Q: The target is a bacterial MmcQ/YjbR family DNA-binding protein, with this sequence: MTGKQFSELALSFPGTETVPHFERIGFKISGRRMFATYLEKDNSCNIFFTPAEQRLFCKMSKSGIYPVPNKWGEKGATTFDLNTVDMSLVREALYSAYNTVLNSFPKK

The starting minibinder is: SEEIKKVIENAKSNFEDYELWIKERDTSEEDIDELLDAAMDEFMAAVSGYPEEERKEFKKEAKKILKKIKKRLLSQ

The two are predicted to dock like this:
């Protein structure tokens, strides 16, 4: 999938906005932490999971879905190669991470 | 310059977003140090195209920001 397709998908979740994130584009709900980033250099994204979510999605594509190679990766930050991973799987992963952030600050 | 000031403000915002992530979890002091070190590495990679004098200033300012963040995390 393209970077444009990824951005449109991430922004389709209600309340999502873009922010600069170093050399990446970050995606977040205002007042909450980022749940995903996009890097144009290699057409990849990072999706910020719980450890349980990370284990689930990494099993679905060993070559295309893998932890970031630092402490953030150990804590759930996960790289998706957008050149190889199906859009439907990326959508499912984004929705999971988005809902985790959304549920961290319940409206009530 | 205005560009340098904006780079530092964006870095501060990005580091503060990581602070929110760390707060969501019961994160040990040792893990906090490693996470903030990795965030510094990410910032320094992002500014690697700047002249050395500016990169030194960026690192100096980022250290101040990350020290304040660590103090907030440990005081909770």
């Amino acid at each position: 999938m393209t970077g444009k397709q990824f951005s449109e998908l991430a922004l389709s979740f209600p309340g999502t906005e873009t922010v600069p994130h170093f050399e990446r584009i970050g995606f977040k709900i205002s007042g909450r932490r980022m749940f995903a980033t996009y890097l144009e250099k290699d057409n990849s994204c990072n999706i910020f999971f719980t450890p349980a979510e990370q284990r689930l999605f990494c099993k679905m594509s060993k070559s295309g879905i893998y932890p970031v190679p630092n402490k953030w990766g150990e804590k759930g930050a996960t790289t998706f190669d957008l050149n190889t991973v199906d859009m439907s799987l990326v959508r499912e992963a984004l929705y999971s991470a988005y809902n985790t952030v959304l549920n961290s600050f319940p409206k009530k | 310059s205005e560009e340098i000031k904006k780079v530092i403000e964006n870095a501060k915002s990005n580091f503060e977003d990581y602070e929110l992530w760390i707060k969501e979890r019961d994160t040990s002091e040792e893990d906090i140090d490693e996470l903030l070190d990795a965030a510094m590495d990410e910032f320094m990679a992002a500014v690697s195209g700047y002249p050395e004098e500016e990169r030194k200033e960026f690192k100096k300012e980022a250290k101040k920001i990350l020290k304040k963040i660590k103090k907030r995390l440990l005081s909770q």

Every structure and binding verdict here comes from computation rather than experiment.

The first mutant carries F15V and D31Y. In the binder, F15 on helix 1 rests against target F22, and D31 on helix 2 forms salt bridges with target K71 and K75. Do these mutations improve binding?

A: No, predicted binding is far worse, and the mutant cannot be placed reliably on the target. Shrinking a hydrophobic side chain and removing an acid beside lysines could both hurt. The starting design remains the parent, the best design so far, on which each mutant is built.

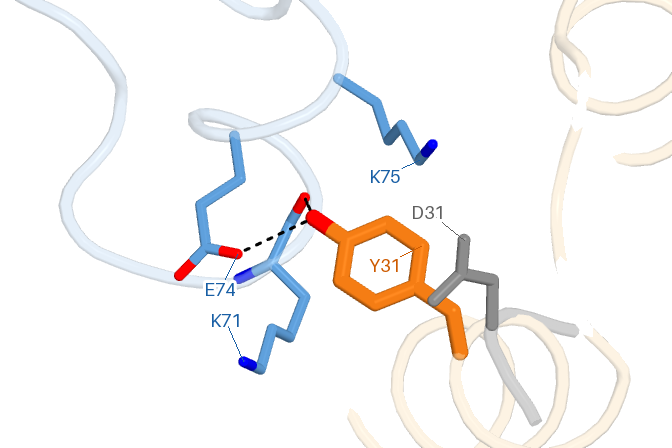
D31Y is shown near target K71, E74 and K75, with the old side chain gray, the new one orange and target residues blue. Throughout, dashed lines are the polar contacts of just the one model drawn; the discussion ignores those that don't recur across predictions.

Q: A38 on helix 2 touches target N70. Would A38Y be preferred over the parent?

A: No, neither is predicted to bind better, so the parent stays. The tyrosine reaches target K71 and W72 as well as N70. There seems to be room for bulk here, though these extra contacts bring no clear gain.

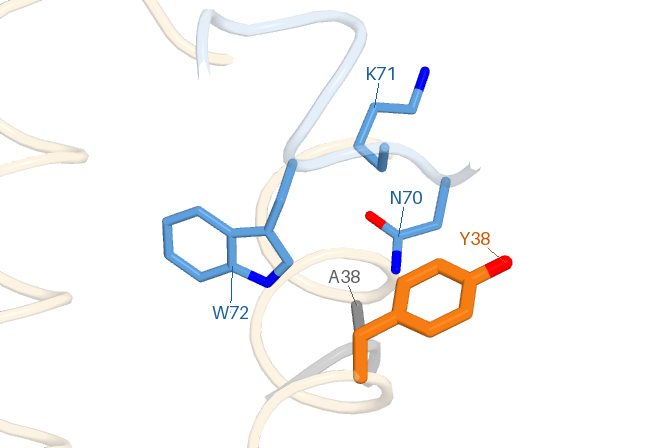
A38Y is shown with target N70, K71 and W72.

Q: On helix 1, N14 hydrogen-bonds to target H21 and touches F22. Binder D17 pairs with target K28, lies against R33 and M34, and hydrogen-bonds to the M34 backbone. Is the mutant with N14Q and D17Y a better binder?

A: No, it is predicted to be poorer. Q14 keeps the old contacts and adds a hydrogen bond to the target's P20 backbone. Y17 touches target V19, K28 and M34, but loses the salt bridge and backbone bond. That loss may be responsible, as may the longer side chain at 14.

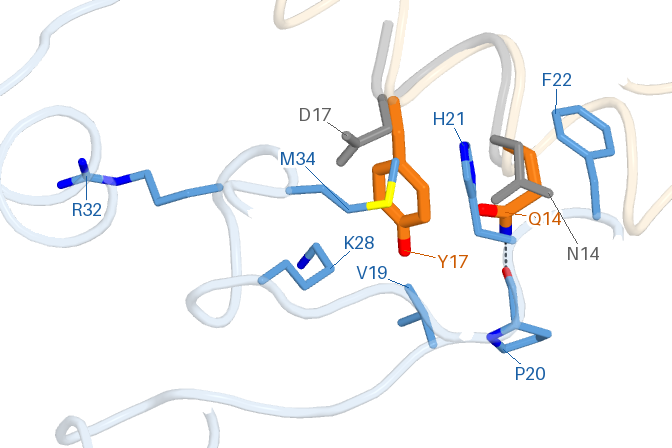
D17Y and N14Q are shown with target V19, P20, H21, F22, K28 and M34.

Q: W21 on helix 1 sits among target R33, F48, W72 and K75. How is recognition affected by W21T together with D17E, which lengthens the acid facing target K28?

A: Predicted recognition is essentially the same, and the parent stays. E17 keeps the salt bridge but loses its other contacts, while T21 touches only target R33 and W72. The contacts do not explain why these losses cost so little.

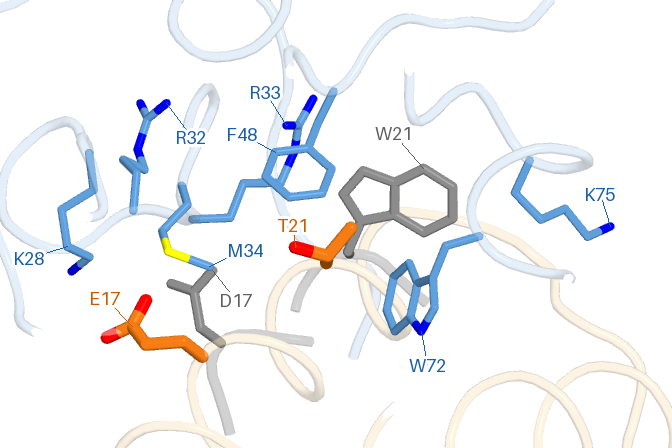
W21T and D17E are shown with target K28, R33, F48, W72 and K75.

Q: Y18 on helix 1 hydrogen-bonds to target H21 and leans on W72. With Y18F, plus D17L at the partner of target K28, is binding better, worse or the same?

A: Worse, by prediction. L17 still touches target K28 but cannot pair with its charge. F18 keeps target W72 but loses H21, having no hydroxyl to offer. Both mutations remove polar interactions, so either could be at fault.

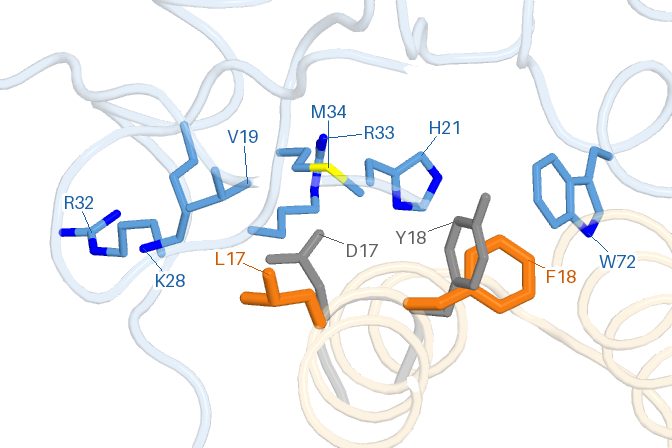
D17L and Y18F are shown with target H21, K28, M34 and W72.

Q: On helix 2, L35 contacts target K71, W72 and K75, with a backbone hydrogen bond to W72. Binder E42 touches target F22 and forms a salt bridge with R24. Do L35Y and E42A improve binding?

A: No, modelled binding falls sharply. Y35 keeps the same partners, but binder D31 no longer rests against target K75. A42 keeps target F22 and loses R24. Crowding by the ring and loss of the acid are both plausible causes.

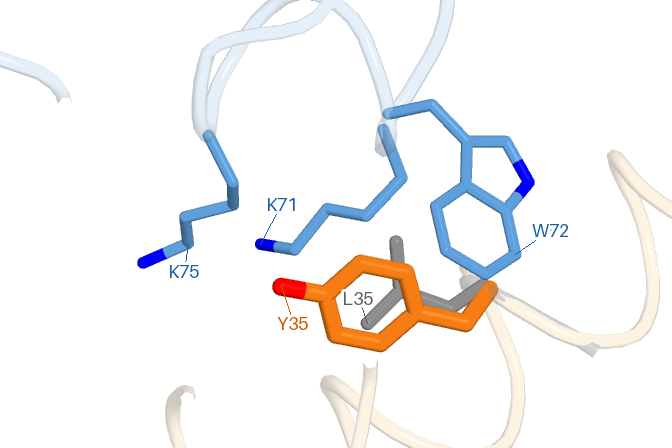
L35Y is shown with target K71, W72 and K75.

Q: D17I replaces the acid paired with target K28, and W21K replaces the ring lying among target R33, F48, W72 and K75. Would this mutant be preferred?

A: No, the parent is expected to bind far better. No dependable bound arrangement emerges for the mutant. Removing an acid and adding a lysine near target K28 and R33 probably suits that positive surface badly.

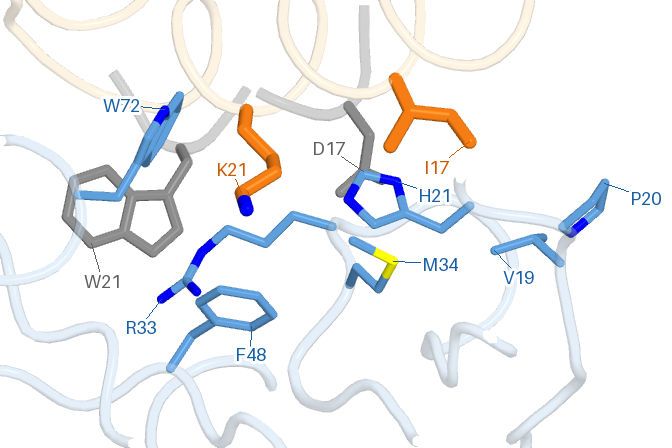
W21K and D17I are shown with target R33, M34, F48 and W72.

Q: I22 on helix 1 rests on target W72. Does I22R make a better binder?

A: No, a much poorer one in the prediction. R22 still touches target W72, and binder D26 even gains a salt bridge to target K75, so the contacts alone do not explain it. Possibly a long, charged side chain fits poorly where a compact hydrophobic one covers the ring.

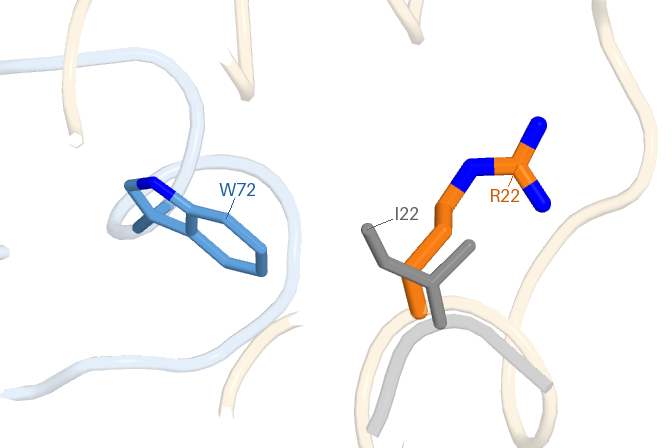
I22R is shown with target W72.

Q: How does N14S, which shortens the side chain beside target H21 and F22, affect recognition?

A: Predicted recognition improves, and this mutant becomes the parent. S14 keeps both contacts, including the hydrogen bond to target H21. Binder N10 now meets target P20, and binder A46 meets target E23. A smaller polar residue may let the helices settle closer.

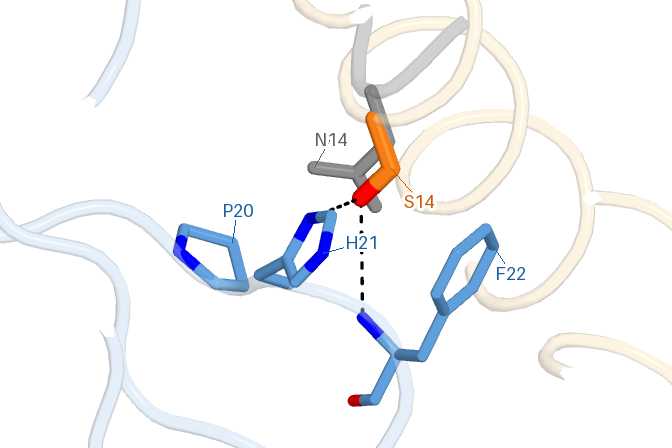
N14S is shown with target P20, H21 and F22.

Q: A11 on helix 1 touches target F22, while D26 in the binder's loop has no consistent partner. Is binding better, worse or the same with A11S and D26H?

A: Worse, as modelled. S11 still touches target F22, and H26 finds no regular contact, leaving the cause unclear. A hydroxyl beside a hydrophobic ring, or less negative charge near a basic surface, might contribute.

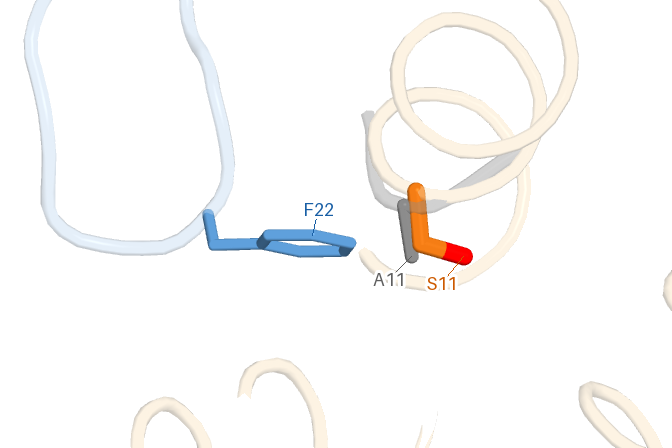
A11S is shown with target F22.

Q: N10 on helix 1 touches target P20, and binder L35 lies against target K71 and W72. Do N10M and L35F strengthen binding?

A: No, computed binding weakens. M10 spreads across target P20, H21 and F22, and F35 adds target K75, but binder D31 stops resting on that lysine. The same happens in the L35Y mutant, which suggests that a ring at 35 intrudes, though neither mutation is tested alone.

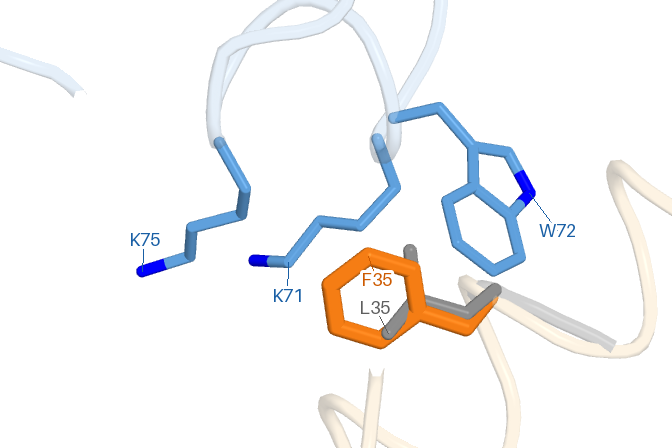
L35F is shown with target K71, W72 and K75.

Q: Binder D17 and E42 pair with target K28 and R24, respectively. Would a mutant with D17E and E42N be preferred?

A: No, the predictions favor the parent. E17 keeps its salt bridge but loses the bond to the target's M34 backbone. N42 keeps target F22 without R24, and binder S14 loses its hydrogen bond to target H21. Since D17E is tolerated alongside W21T, suspicion leans toward E42N.

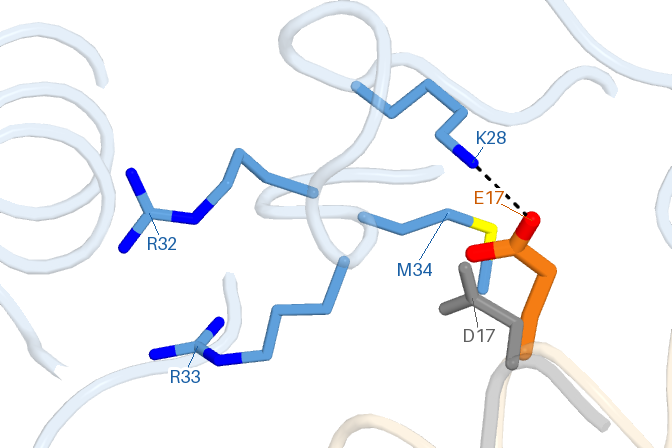
D17E is shown with target K28, R32, R33 and M34.

Q: I22V trims the residue on target W72, and E42V replaces the acid beside target F22 and R24. Is this a better binder?

A: No, it is modelled as poorer. V22 still touches target W72 and V42 touches target F22, but the salt bridge is gone. Each mutant lacking E42 so far fares worse, hinting that the glutamate matters, although each carries another mutation too.

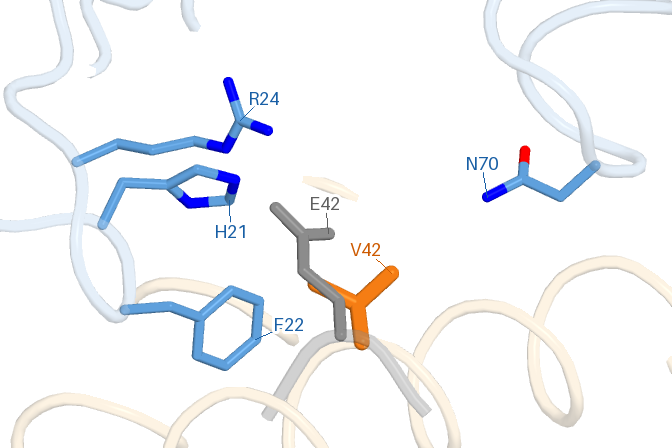
E42V is shown with target H21, F22, R24 and N70.

Q: R25 in the binder's loop hydrogen-bonds to the target backbone at F49 and K75, but lies near the like charge of target R33. What does R25Q do to recognition?

A: It looks essentially unchanged in the prediction, so R25 stays. Q25 rests against target K75 without those hydrogen bonds. Relief from repulsion may offset their loss.

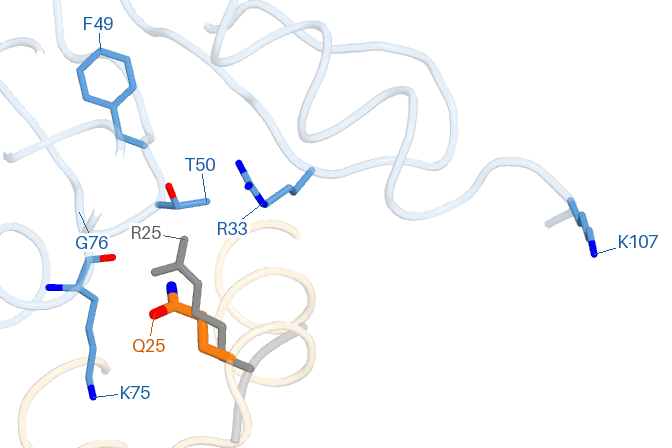
R25Q is shown with target R33, F49 and K75.

Q: E24 on helix 1 forms a salt bridge with target R33. Is E24Y better, worse or the same?

A: About the same, as computed, and it is not kept. Y24 lies against target R33 and reaches S104, F105 and P106. The wider contact may compensate for losing both the salt bridge and the hydrogen bond from binder S14 to target H21.

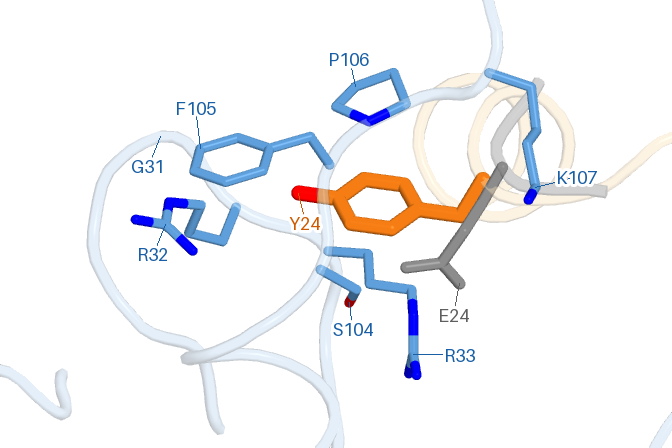
E24Y is shown with target R33, S104, F105 and P106.

Q: In the current parent, W21 touches target R33, F48, W72 and A77, while A45 on helix 2 has no lasting contact. Do W21F and A45K improve binding?

A: Yes, predicted binding goes up, and both join N14S in the parent. F21 fits among target R33, F48, W72, K75 and G76, and binder Y18 gains target F22 and F48. K45 only grazes target E23. The smaller ring may let its neighbors fit better, and the lysine may add attraction, but their effects cannot be separated.

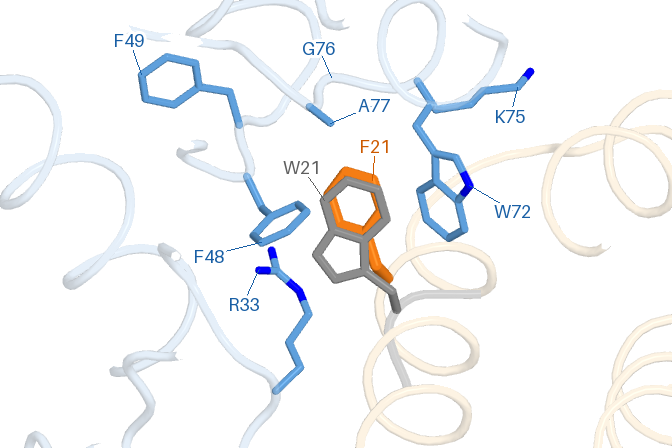
W21F is shown with target R33, F48, W72, K75, G76 and A77.

Q: Binder S14 hydrogen-bonds to target H21 and touches F22. Would S14M be preferred?

A: No, the parent is predicted to bind far better. M14 touches target P20, H21 and F22 but loses the hydrogen bond, and binder N10, D17 and Y18 lose their packing against target P20, M34 and F22, respectively. The bulk probably shifts helix 1, which fits the results with serine, asparagine and glutamine here.

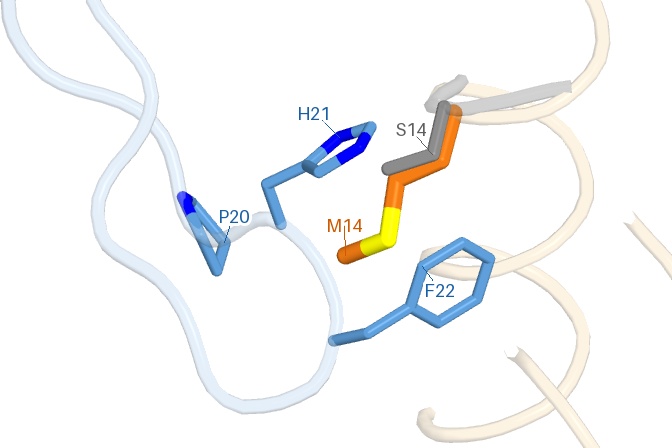
S14M is shown with target P20, H21 and F22.

Q: L20 on helix 1 contacts target R33 and K107, while binder A38 just brushes target N70 and W72. Do L20Y and A38L make a better binder?

A: Yes, this is the better binder by prediction, and both are kept. Y20 retains the same partners, and L38 settles against target N70, K71 and W72. Leucine may fill spare space more suitably than tyrosine does at 38, or the Y20 ring may better support the long basic side chains; neither is isolated. The gain comes although binder L35 loses its backbone bond to target W72 and binder E42 its salt bridge to target R24.

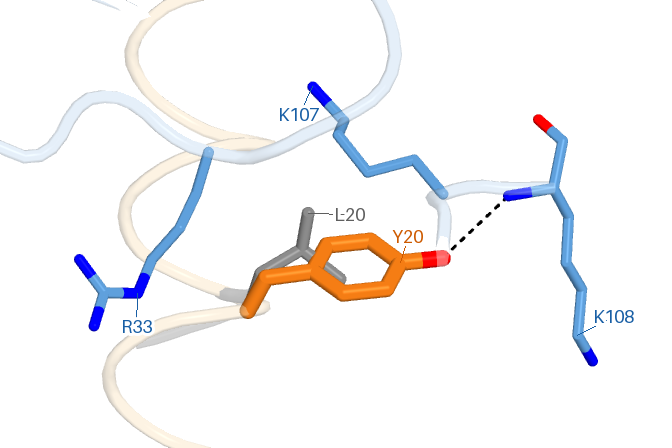
L20Y is shown with target R33, K107 and K108.

Q: Which design is best overall?

A: The one carrying N14S, L20Y, W21F, A38L and A45K. Its interface is modelled with confidence, and it is predicted to bind far better than the start. Its sequence is: SEEIKKVIENAKSSFEDYEYFIKERDTSEEDIDELLDLAMDEFMKAVSGYPEEERKEFKKEAKKILKKIKKRLLSQ

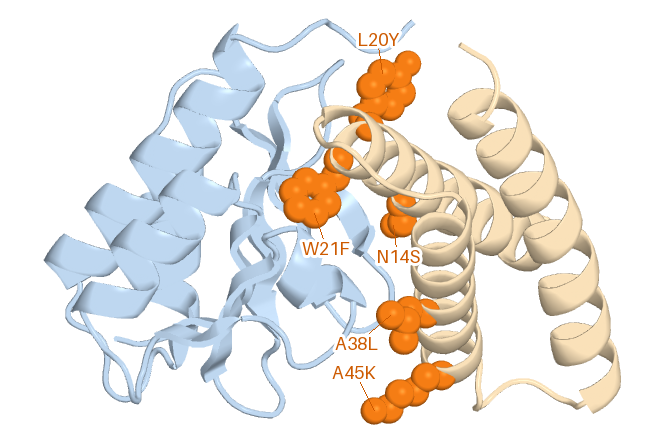
The whole final complex is shown with the target pale blue, the binder pale orange and side chains that differ from the start as orange spheres.

Q: What does this target want from a binder?

A: The predictions favor hydrophobic cover for the target's aromatic rings. Binder F15, Y18, F43 and A46 gather around target F22, while binder Y18, F21, I22, L35 and L38 surround target W72. At binder position 14 they favor a small polar residue, which joins the Y18 hydroxyl in hydrogen-bonding to target H21.

Around that core, they favor acids facing basic residues: D17 toward target K28 and K107, and D31 toward target K71 and K75. Glutamate also seems preferable at 42, although its salt bridge is dispensable. The best design sets Y20 against target R33 and K107 and pairs K45 with target E23, while binder positions 24 and 25 tolerate the changes tried.

The clearest things to avoid are methionine at 14 and arginine at 22. On the weaker evidence of paired mutations, the predictions also disfavor uncharged residues at 17, rings at 35, lysine at 21, and F15V with D31Y. Extra contacts alone do not ensure better predicted binding, especially when they displace a hydrogen bond or a neighbor.